# Mutating an antibody Fv against phosphocarrier protein NPr

The target is phosphocarrier protein NPr from Enterobacterales: MKTHEVIIRSEEGLHARPAADFVDKSISFTSKITLEKDGEIFNAKSITSVLSMGACKNDKIIIMADGADEAFAIADLTSLLNAVE

The starting Fv, numbered sequentially along each chain: VH: DVQLQESGPSLVKPSQTLSLTCSVTGDAALFLYWSWIRKFPGNRLEYMGYVSFFGSTYYNPSLKSRISITRDTSKNQYYLDLNSVTTEDTATYYCANRYPIYWGQGTLVTVSA VL: DIVLTQSPATLSVTPGNSVSLSCRASQSIEYHLHWYQQKSHESPRLLIKYIRLRESGIPSRFRGRGRGTRFRLSINSVETEDFGMYFCQQEYNNRITFGGGTKLEIK

Co-folded model of the target and the binder:
């Protein structure tokens, strides 16, 4: 399992299109991918779970990936969240 | 489990519009982007574009003026319209998810007079 | 768009021999290079992702390597089930393109 902490940069937070892009990328990996915010765990492959997390710009979240492609999942999802739109 | 199935005509005349449907069953609600890909008789693959759950699209620049990809979320169906076809559009057409991991079986469309 | 150029277009090989397939990108795509196999009458199947990570069930005789703009797929001791088309594919900056393909056929 690999974990990585990121700060949300999107002005929209992790909502609407940023959330859809993140979830869609997460689904492309075979690893189990979860997010943690304020001690709560969310399913990165579920749009409703990610939206319920309520992450806003400057919020800190932890990406957790467990599986054969976990290293690439962490790298790509971190890069996606760090990209400024 | 996700299953994708292409449907539509197998023969289209030049200058007409090629229209195909992708029907998605199983856990299709997990996928927010759906794409069309085609394979030419010479075995070349071309990524045609996608439509998102929110209706946003990406189209391959080589097709931009001729292609439309749309969706009907109430039916779990996604559509390809390719206008003004020529014999060079003869190909096997696949629907797939965005990055593509899940593929339909493909449907051969022949463009001829 | 990023162009992927595959060579050779056709590889004729006797089963048991080893082969190497090339894929070249028109610009750096970092690690965003994937390989697909398509046998006759089948849909494309993801073989290797991120240059060298084999998908579940893919034999170890398939190996990928490379970085940046130059990538190779090696098949040690080709088996009869390996004949078919091989495509490289990239997704750098969410712009998906395929290489022109290499046909692996029996000599």
């Amino acid at each position: 399992m690999k974990t990585h902490e990121v700060i949300i940069r999107s002005e929209e937070g992790l909502h609407a299109r940023p959330a859809a892009d993140f979830v869609d990328k997460s689904i492309s990996f075979t690893s189990k991918i979860t997010l943690e915010k304020d001690g709560e765990i969310f399913n990165a492959k579920s749009i409703t779970s990610v939206l319920s997390m309520g992450a806003c710009k400057n919020d800190k979240i932890i990406i957790m990936a467990d599986g054969a492609d976990e290293a690439f999942a962490i790298a790509d999802l971190t890069s996606l969240l760090n990209a400024v739109e | 489990d996700v299953q994708l199935q292409e449907s539509g005509p197998s023969l289209v005349k030049p200058s007409q519009t090629l229209s195909l449907t992708c029907s998605v069953t199983g856990d299709a609600a997990l996928f927010l982007y759906w794409s069309w890909i085609r394979k030419f008789p010479g075995n070349r693959l071309e990524y045609m574009g996608y439509v998102s759950f929110f209706g946003s699209t990406y189209y391959n620049p080589s097709l931009k003026s001729r292609i439309s990809i749309t969706r009907d979320t109430s039916k779990n169906q996604y559509y390809l319209d390719l206008n003004s076809v020529t014999t060079e559009d003869t190909a096997t057409y696949y629907c797939a998810n965005r990055y593509p991991i899940y593929w339909g079986q493909g449907t051969l469309v022949t463009v001829s007079a | 768009d990023i162009v992927l150029t595959q060579s050779p277009a056709t590889l004729s090989v006797t089963p048991g021999n080893s082969v190497s397939l090339s894929c070249r990108a028109s610009q750096s795509i970092e690690y965003h290079l994937h390989w697909y196999q398509q046998k006759s009458h089948e849909s494309p199947r993801l073989l290797i992702k991120y240059i060298r990570l084999r998908e579940s069930g893919i034999p170890s005789r398939f190996r990928g390597r490379g970085r940046g703009t130059r990538f190779r797929l090696s098949i040690n001791s080709v088996e009869t089930e390996d004949f078919g088309m091989y495509f490289c594919q990239q997704e750098y900056n969410n712009r998906i393109t395929f290489g022109g393909g290499t046909k692996l056929e029996i000599k």

Every structure and binding outcome here is a prediction from modelled complexes, not a measurement.

## Heavy-chain Y99I

Q: Is heavy-chain Y99I predicted to improve or worsen binding to the target?

A: It worsens predicted binding. The CDR-H3 tyrosine lies across the target's helical D24, K25 and S28, whereas isoleucine reaches only K25. The shorter, branched side chain probably covers too little of this surface. The starting design remains the current lead.

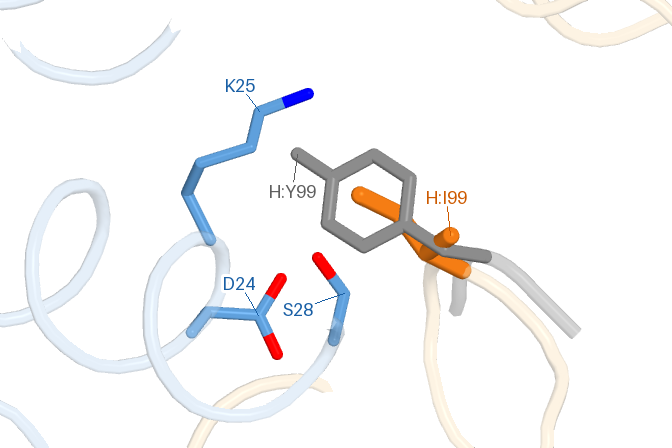
Heavy-chain Y99I near target D24, K25 and S28, with the old side chain gray, the new one orange and target residues blue. Dashes in these pictures mark polar contacts in a single prediction; the text goes by what most predictions agree on, which may be fewer bonds.

## Heavy-chain L32Q + F54E + Y99H

Q: Determine whether heavy-chain L32Q + F54E + Y99H retains, exceeds or falls short of the current lead's predicted binding.

A: It falls short. In CDR-H1, Q32 keeps leucine's contacts with target A20 and I47 but loses V23. In CDR-H2, F54 rests against target A16 and A20, while glutamate only grazes A16 and R17. H99 trades target K25 for I27 and hydrogen-bonds to D24's backbone. Putting polar groups on nonpolar surface may outweigh that bond.

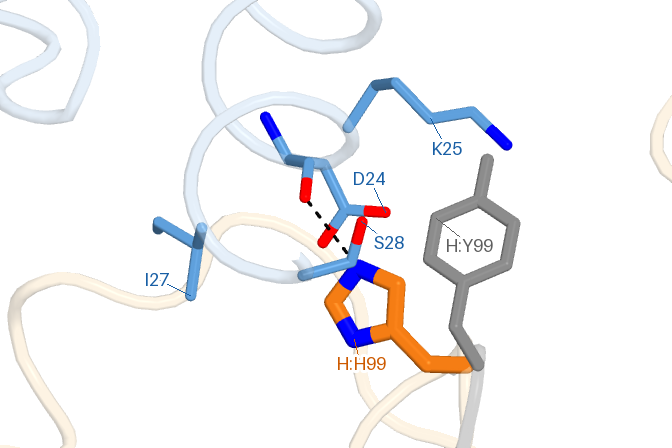
Heavy-chain Y99H with target D24, K25, I27 and S28.

## Heavy-chain Y99I + I101L, light-chain L53E

Q: Would you expect heavy-chain Y99I + I101L with light-chain L53E to destabilise the complex?

A: Yes, the predicted destabilisation is large. In the lead, I101 in CDR-H3 touches target S28, and L53 in CDR-L2 meets target D69 and F72. The candidate has no reliable pose, so its contacts cannot be read. Y99I is already unfavorable alone and plausibly contributes.

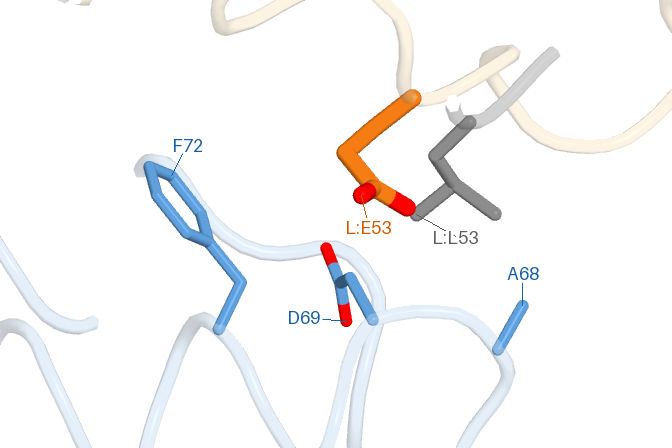
Light-chain L53E with target A68, D69 and F72.

## Light-chain R52E + L53V + E91Y + N94D

Q: Does light-chain R52E + L53V + E91Y + N94D improve or worsen modelled binding?

A: It worsens it. V53 keeps target F72 but loses D69. In CDR-L3, Y91 exchanges a salt bridge with target K25 for a hydrogen bond to D76, while light-chain Y50 loses its own bond to D76. E52 and D94 only brush the target. New hydrogen bonds from light-chain H32 and K49, to target D76 and T30, apparently do not compensate, and extra negative charge may suit this acidic patch poorly.

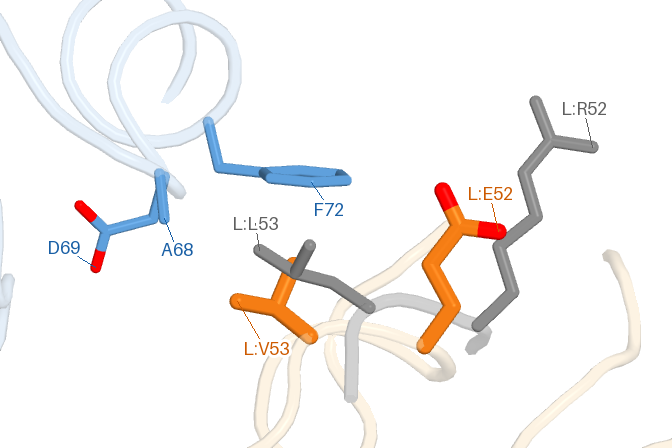
Light-chain L53V and R52E with target A68, D69 and F72.

## Heavy-chain L32R + Y99W, light-chain K49S + Y50K

Q: Does heavy-chain L32R + Y99W with light-chain K49S + Y50K retain, exceed or fall short of the lead's computed binding?

A: It falls far short, and no dependable pose emerges. Besides altering the heavy-chain contacts above, it removes framework K49, which forms a salt bridge with target D69, and CDR-L2's Y50, which meets target F29 and F72 and hydrogen-bonds to D76. The loss cannot be assigned to one mutation.

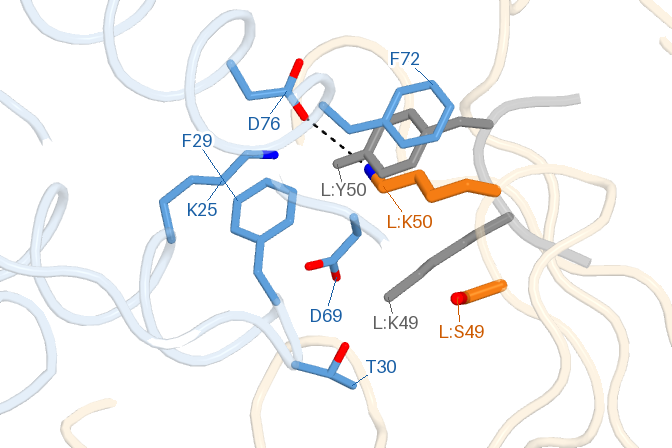
Light-chain Y50K and K49S with target K25, F29, T30, D69, F72 and D76.

## Light-chain L53E

Q: Would you expect light-chain L53E alone to destabilise the complex?

A: Yes, the complex is likely destabilised. Glutamate still touches target F72 but gives up leucine's contact with D69. Repulsion between the two carboxylates is a reasonable explanation.

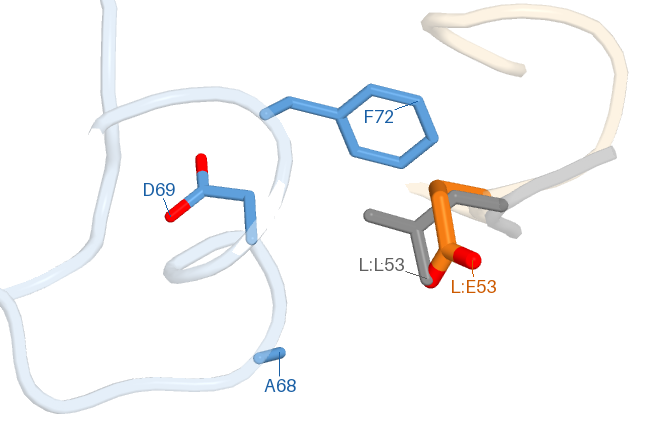
Light-chain L53E beside target A68, D69 and F72.

## Heavy-chain L30M + F31N + L32F, light-chain H32N

Q: Can you tell whether heavy-chain L30M + F31N + L32F with light-chain H32N improves or worsens predicted binding?

A: It worsens it greatly. In the lead, heavy-chain F31 and L32 cover nonpolar target residues, including I27 and V23, while heavy-chain L30 and light-chain H32 make only glancing contact. Changing consecutive CDR-H1 residues may disturb the loop's fit, but the pose is too uncertain to tell.

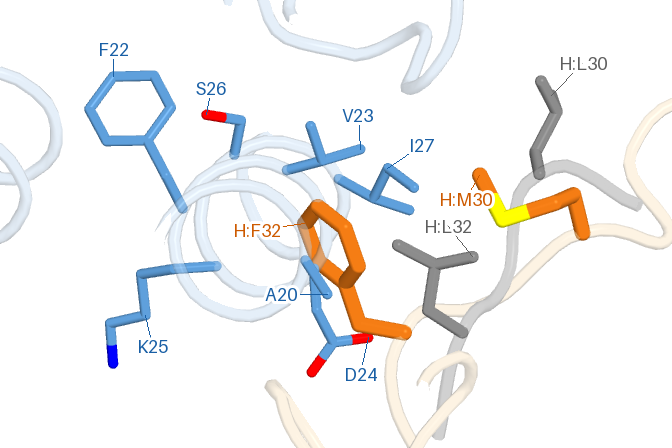
Heavy-chain L32F and L30M, laid onto the earlier design's pose, with target A20, V23, D24 and I27 among the residues drawn.

## Heavy-chain F31L

Q: Determine whether heavy-chain F31L retains, exceeds or falls short of the current lead's predicted binding.

A: It roughly retains it. Phenylalanine leans against target I27, while leucine finds no lasting contact, suggesting that the ring contributes little. The mutation is not carried forward.

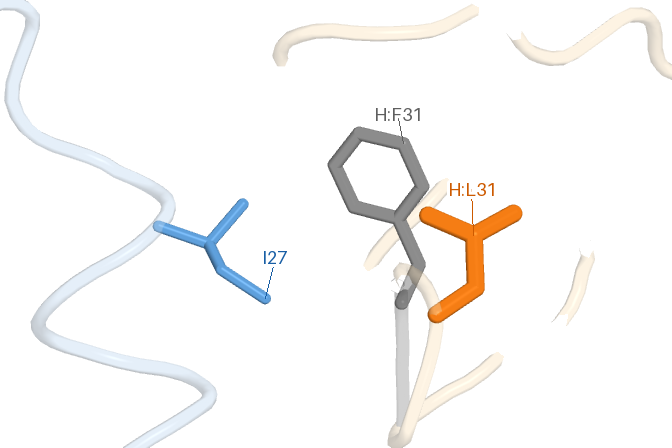
Heavy-chain F31L with target I27.

## Heavy-chain L32W + Y33V, light-chain L53I

Q: Would you expect heavy-chain L32W + Y33V with light-chain L53I to destabilise the complex?

A: Yes, it is likely less stable. W32 loses target A20, V23 and I47, only skimming D24 and I27. In CDR-H1, Y33 spans target A20, D21 and D24 and hydrogen-bonds to D21; valine keeps only the D24 contact. I53 also sits loosely. Heavy-chain S56 now meets target R17, but the poorer fit elsewhere seems to dominate.

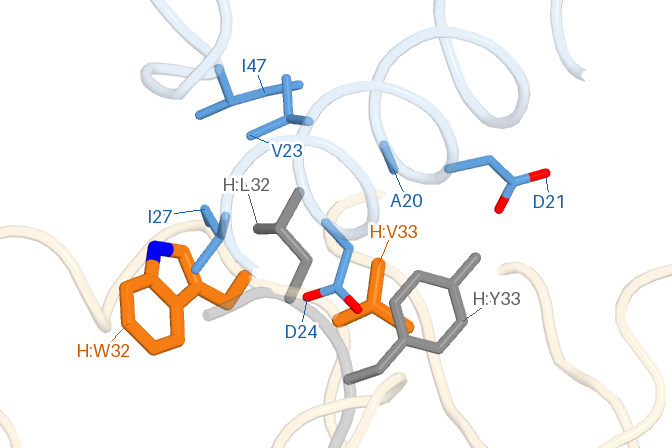
Heavy-chain L32W and Y33V with target A20, D21, V23, D24, I27 and I47.

## Heavy-chain Y33S

Q: Is heavy-chain Y33S predicted to improve or worsen binding?

A: It improves predicted binding and becomes the current lead. Serine gives up tyrosine's bond to target D21 and hydrogen-bonds to D24 through both backbone and side chain. Heavy-chain R98 gains packing against D24 and heavy-chain F53 reaches target I47, although heavy-chain L32 leaves A20. A small residue probably lets the loop settle against D24, with a hydroxyl that valine lacks.

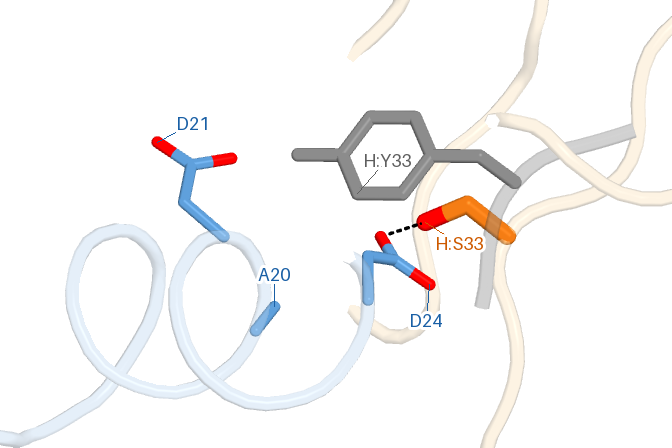
Heavy-chain Y33S with target A20, D21 and D24.

## Light-chain Y31I

Q: Does light-chain Y31I retain, exceed or fall short of the current lead's modelled binding?

A: It falls short. At this CDR-L1 position both residues contact target F72, but only tyrosine hydrogen-bonds to D76 on the same helix. Losing that bond is the likely cost.

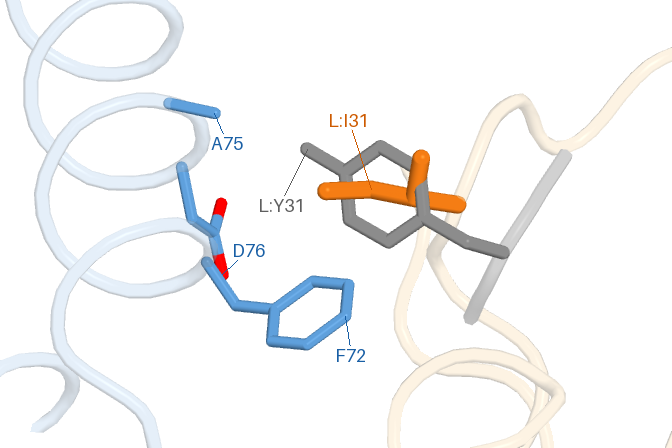
Light-chain Y31I with target F72, A75 and D76.

## Heavy-chain F31L + S33Y + I101E, light-chain E30S

Q: Would you expect heavy-chain F31L + S33Y + I101E with light-chain E30S to destabilise the complex?

A: Yes, it is likely much less stable. Restoring Y33 trades the hydrogen bonds to target D24 for one to D21, reversing a favorable mutation. L31 loses the contacts F31 now makes with target I47 and T48. E101 still touches target S28 but adds a charge with no salt-bridge partner. Light-chain position 30 stays disengaged. The reversal probably explains part of the drop.

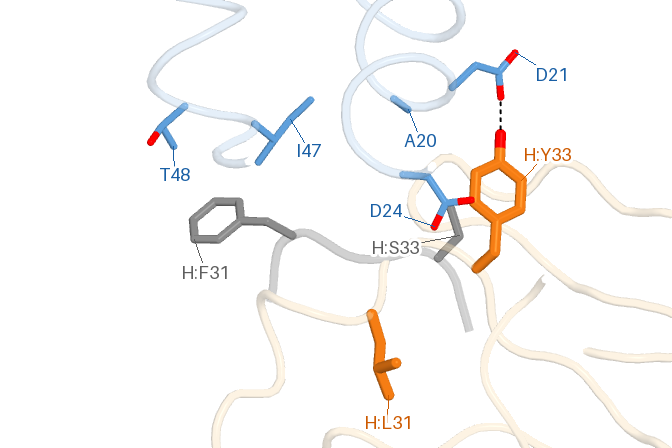
Heavy-chain S33Y and F31L with target A20, D21, D24, I47 and T48.

## Heavy-chain R98G, light-chain H32K + E55Q

Q: Does heavy-chain R98G with light-chain H32K + E55Q improve or worsen computed binding?

A: It worsens it sharply. Glycine removes the CDR-H3 arginine's salt bridges to target D21 and D24. K32 gains a salt bridge to target D76, but light-chain K49 loses its bridge to D69, and Q55 loses a faint contact with target T30. The missing arginine is a plausible main cause, though it is not tested alone.

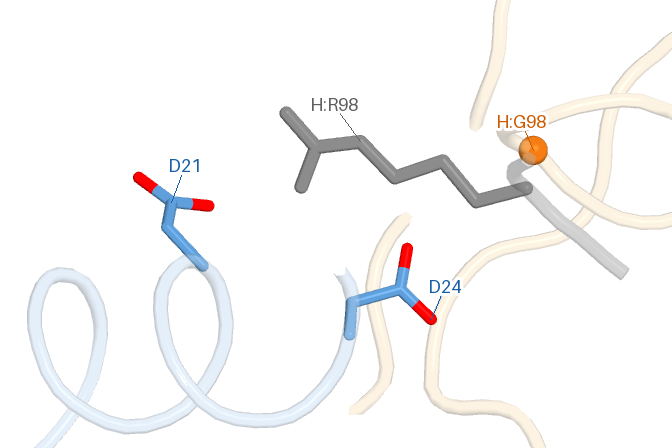
Heavy-chain R98G with target D21 and D24.

## Heavy-chain F53Y + F54Y + Y99L, light-chain Y50K

Q: Determine whether heavy-chain F53Y + F54Y + Y99L with light-chain Y50K retains, exceeds or falls short of the lead's predicted binding.

A: It falls short. Y53 keeps target I47, while Y54 keeps A16 and A20 but loses L51. L99 loses target D24, as isoleucine does. K50 still meets target F29 and F72 and turns the hydrogen bond to D76 into a salt bridge, and light-chain N94 bonds to target K25. Reduced packing may outweigh these polar gains.

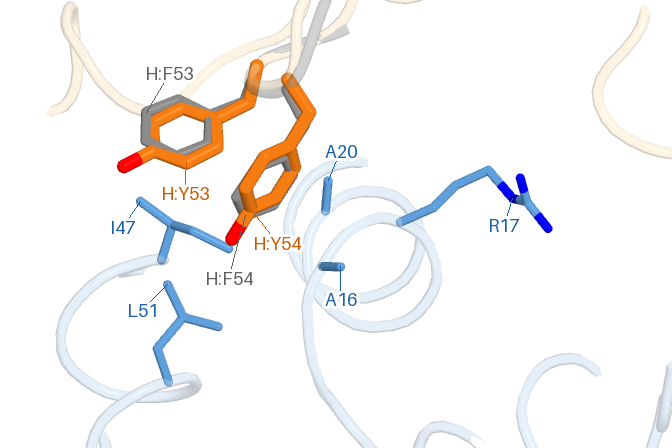
Heavy-chain F54Y and F53Y with target A16, R17, A20, I47 and L51.

## Heavy-chain F31V + S52K, light-chain L53V

Q: Would you expect heavy-chain F31V + S52K with light-chain L53V to destabilise the complex?

A: No, the complex is likely stabilised, and this candidate becomes the current lead. In CDR-H2, K52 replaces a disengaged serine and forms a salt bridge with target D21, which heavy-chain R98 releases. V53 adds target A68 to D69 and F72. V31 loses phenylalanine's contacts, heavy-chain S33 loses its backbone bond, and heavy-chain F53 moves from target I47 to A20. Giving D21 its own partner may help, but the mutations share the credit; L53V also appears in an unfavorable combination above.

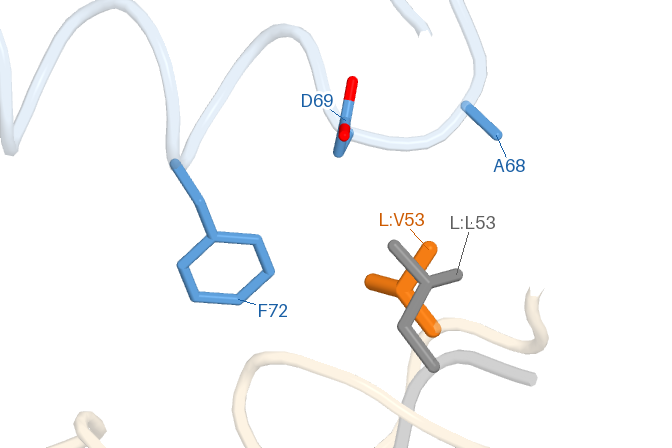
Light-chain L53V with target A68, D69 and F72.

## Heavy-chain A28L + W34Y + S56D + I101Q

Q: Can you tell whether heavy-chain A28L + W34Y + S56D + I101Q improves or worsens predicted binding?

A: It improves it, and all four mutations pass into the current lead. Two idle positions engage: L28 in CDR-H1 reaches target I27, and D56 in CDR-H2 forms a salt bridge with target R17. Q101 keeps the contact with target S28 and adds a hydrogen bond to its backbone. Position 34 stays off the target. Heavy-chain V31 takes over target V23 from L32, and heavy-chain S33 regains its backbone bond. The well-matched new contacts probably help together.

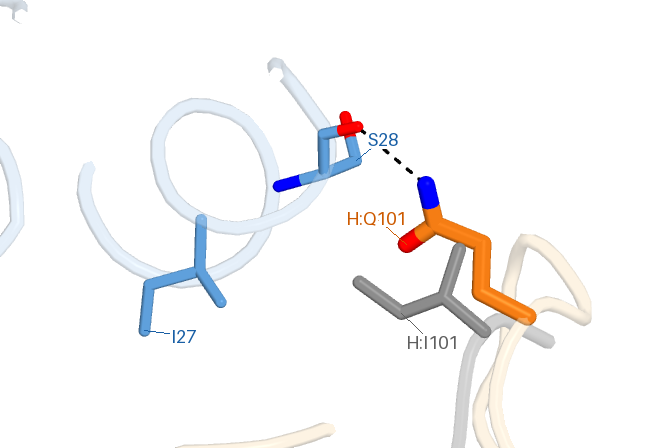
Heavy-chain I101Q with target I27 and S28.

## Heavy-chain L28F + D56E, light-chain Y50F + V53Y

Q: Does heavy-chain L28F + D56E with light-chain Y50F + V53Y retain, exceed or fall short of the current lead's modelled binding?

A: It falls short. F28 and E56 preserve the contacts with target I27 and R17. F50 gains target D69 but lacks the hydroxyl that bonds to K25 and D76 in the lead, and bulky Y53 loses target A68 and D69. Light-chain K49 and E55 also lose hydrogen bonds to target T30, so the light-chain mutations seem the likelier cause.

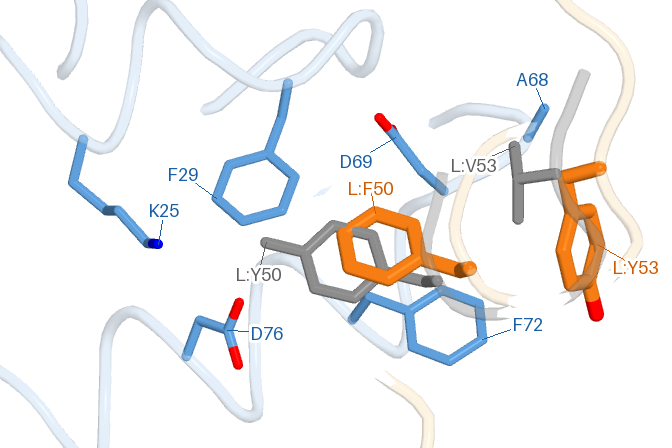
Light-chain Y50F and V53Y with target K25, F29, A68, D69, F72 and D76.

## What NPr wants from a binder

The best design carries heavy-chain A28L + F31V + Y33S + W34Y + S52K + S56D + I101Q and light-chain L53V. It has a confidently modelled interface and far better predicted binding than the start.

Its sequence: VH: DVQLQESGPSLVKPSQTLSLTCSVTGDLALVLSYSWIRKFPGNRLEYMGYVKFFGDTYYNPSLKSRISITRDTSKNQYYLDLNSVTTEDTATYYCANRYPQYWGQGTLVTVSA VL: DIVLTQSPATLSVTPGNSVSLSCRASQSIEYHLHWYQQKSHESPRLLIKYIRVRESGIPSRFRGRGRGTRFRLSINSVETEDFGMYFCQQEYNNRITFGGGTKLEIK

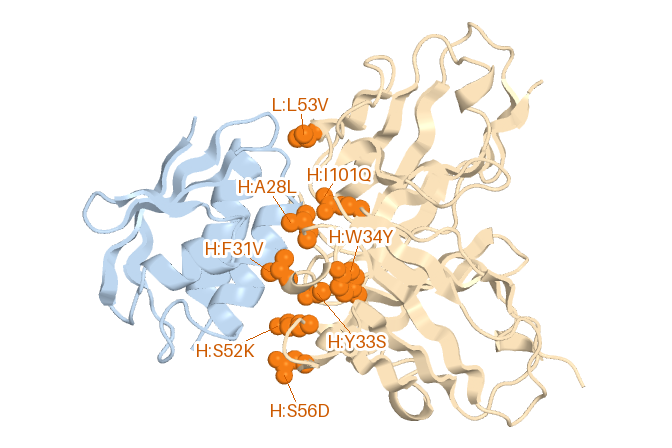
The final complex, with the target pale blue, the binder pale orange and side chains that differ from the start as orange spheres.

Along the target helix from R17 to S28, the predictions favor complementary heavy-chain charges: D56 for R17, K52 for D21 and R98 for D24. Small, polar S33 also bonds to target D24, Y99 spreads across D24, K25 and S28, and Q101 bonds to S28's backbone. Nonpolar heavy-chain L28, V31, L32, F53 and F54 cover target A16, A20, V23 and I27.

Around target F72, the predictions favor light-chain tyrosines at 31 and 50, whose rings pack while their hydroxyls bond to D76. Light-chain K49 pairs with target D69, and position 53 suits a compact nonpolar residue such as valine.

Single mutations argue against isoleucine at heavy-chain 99 or light-chain 31, glutamate at light-chain 53, and tyrosine in place of serine at heavy-chain 33. Less directly, the combinations suggest avoiding bulky or polar replacements for heavy-chain L32, and removal of heavy-chain R98 or light-chain Y50.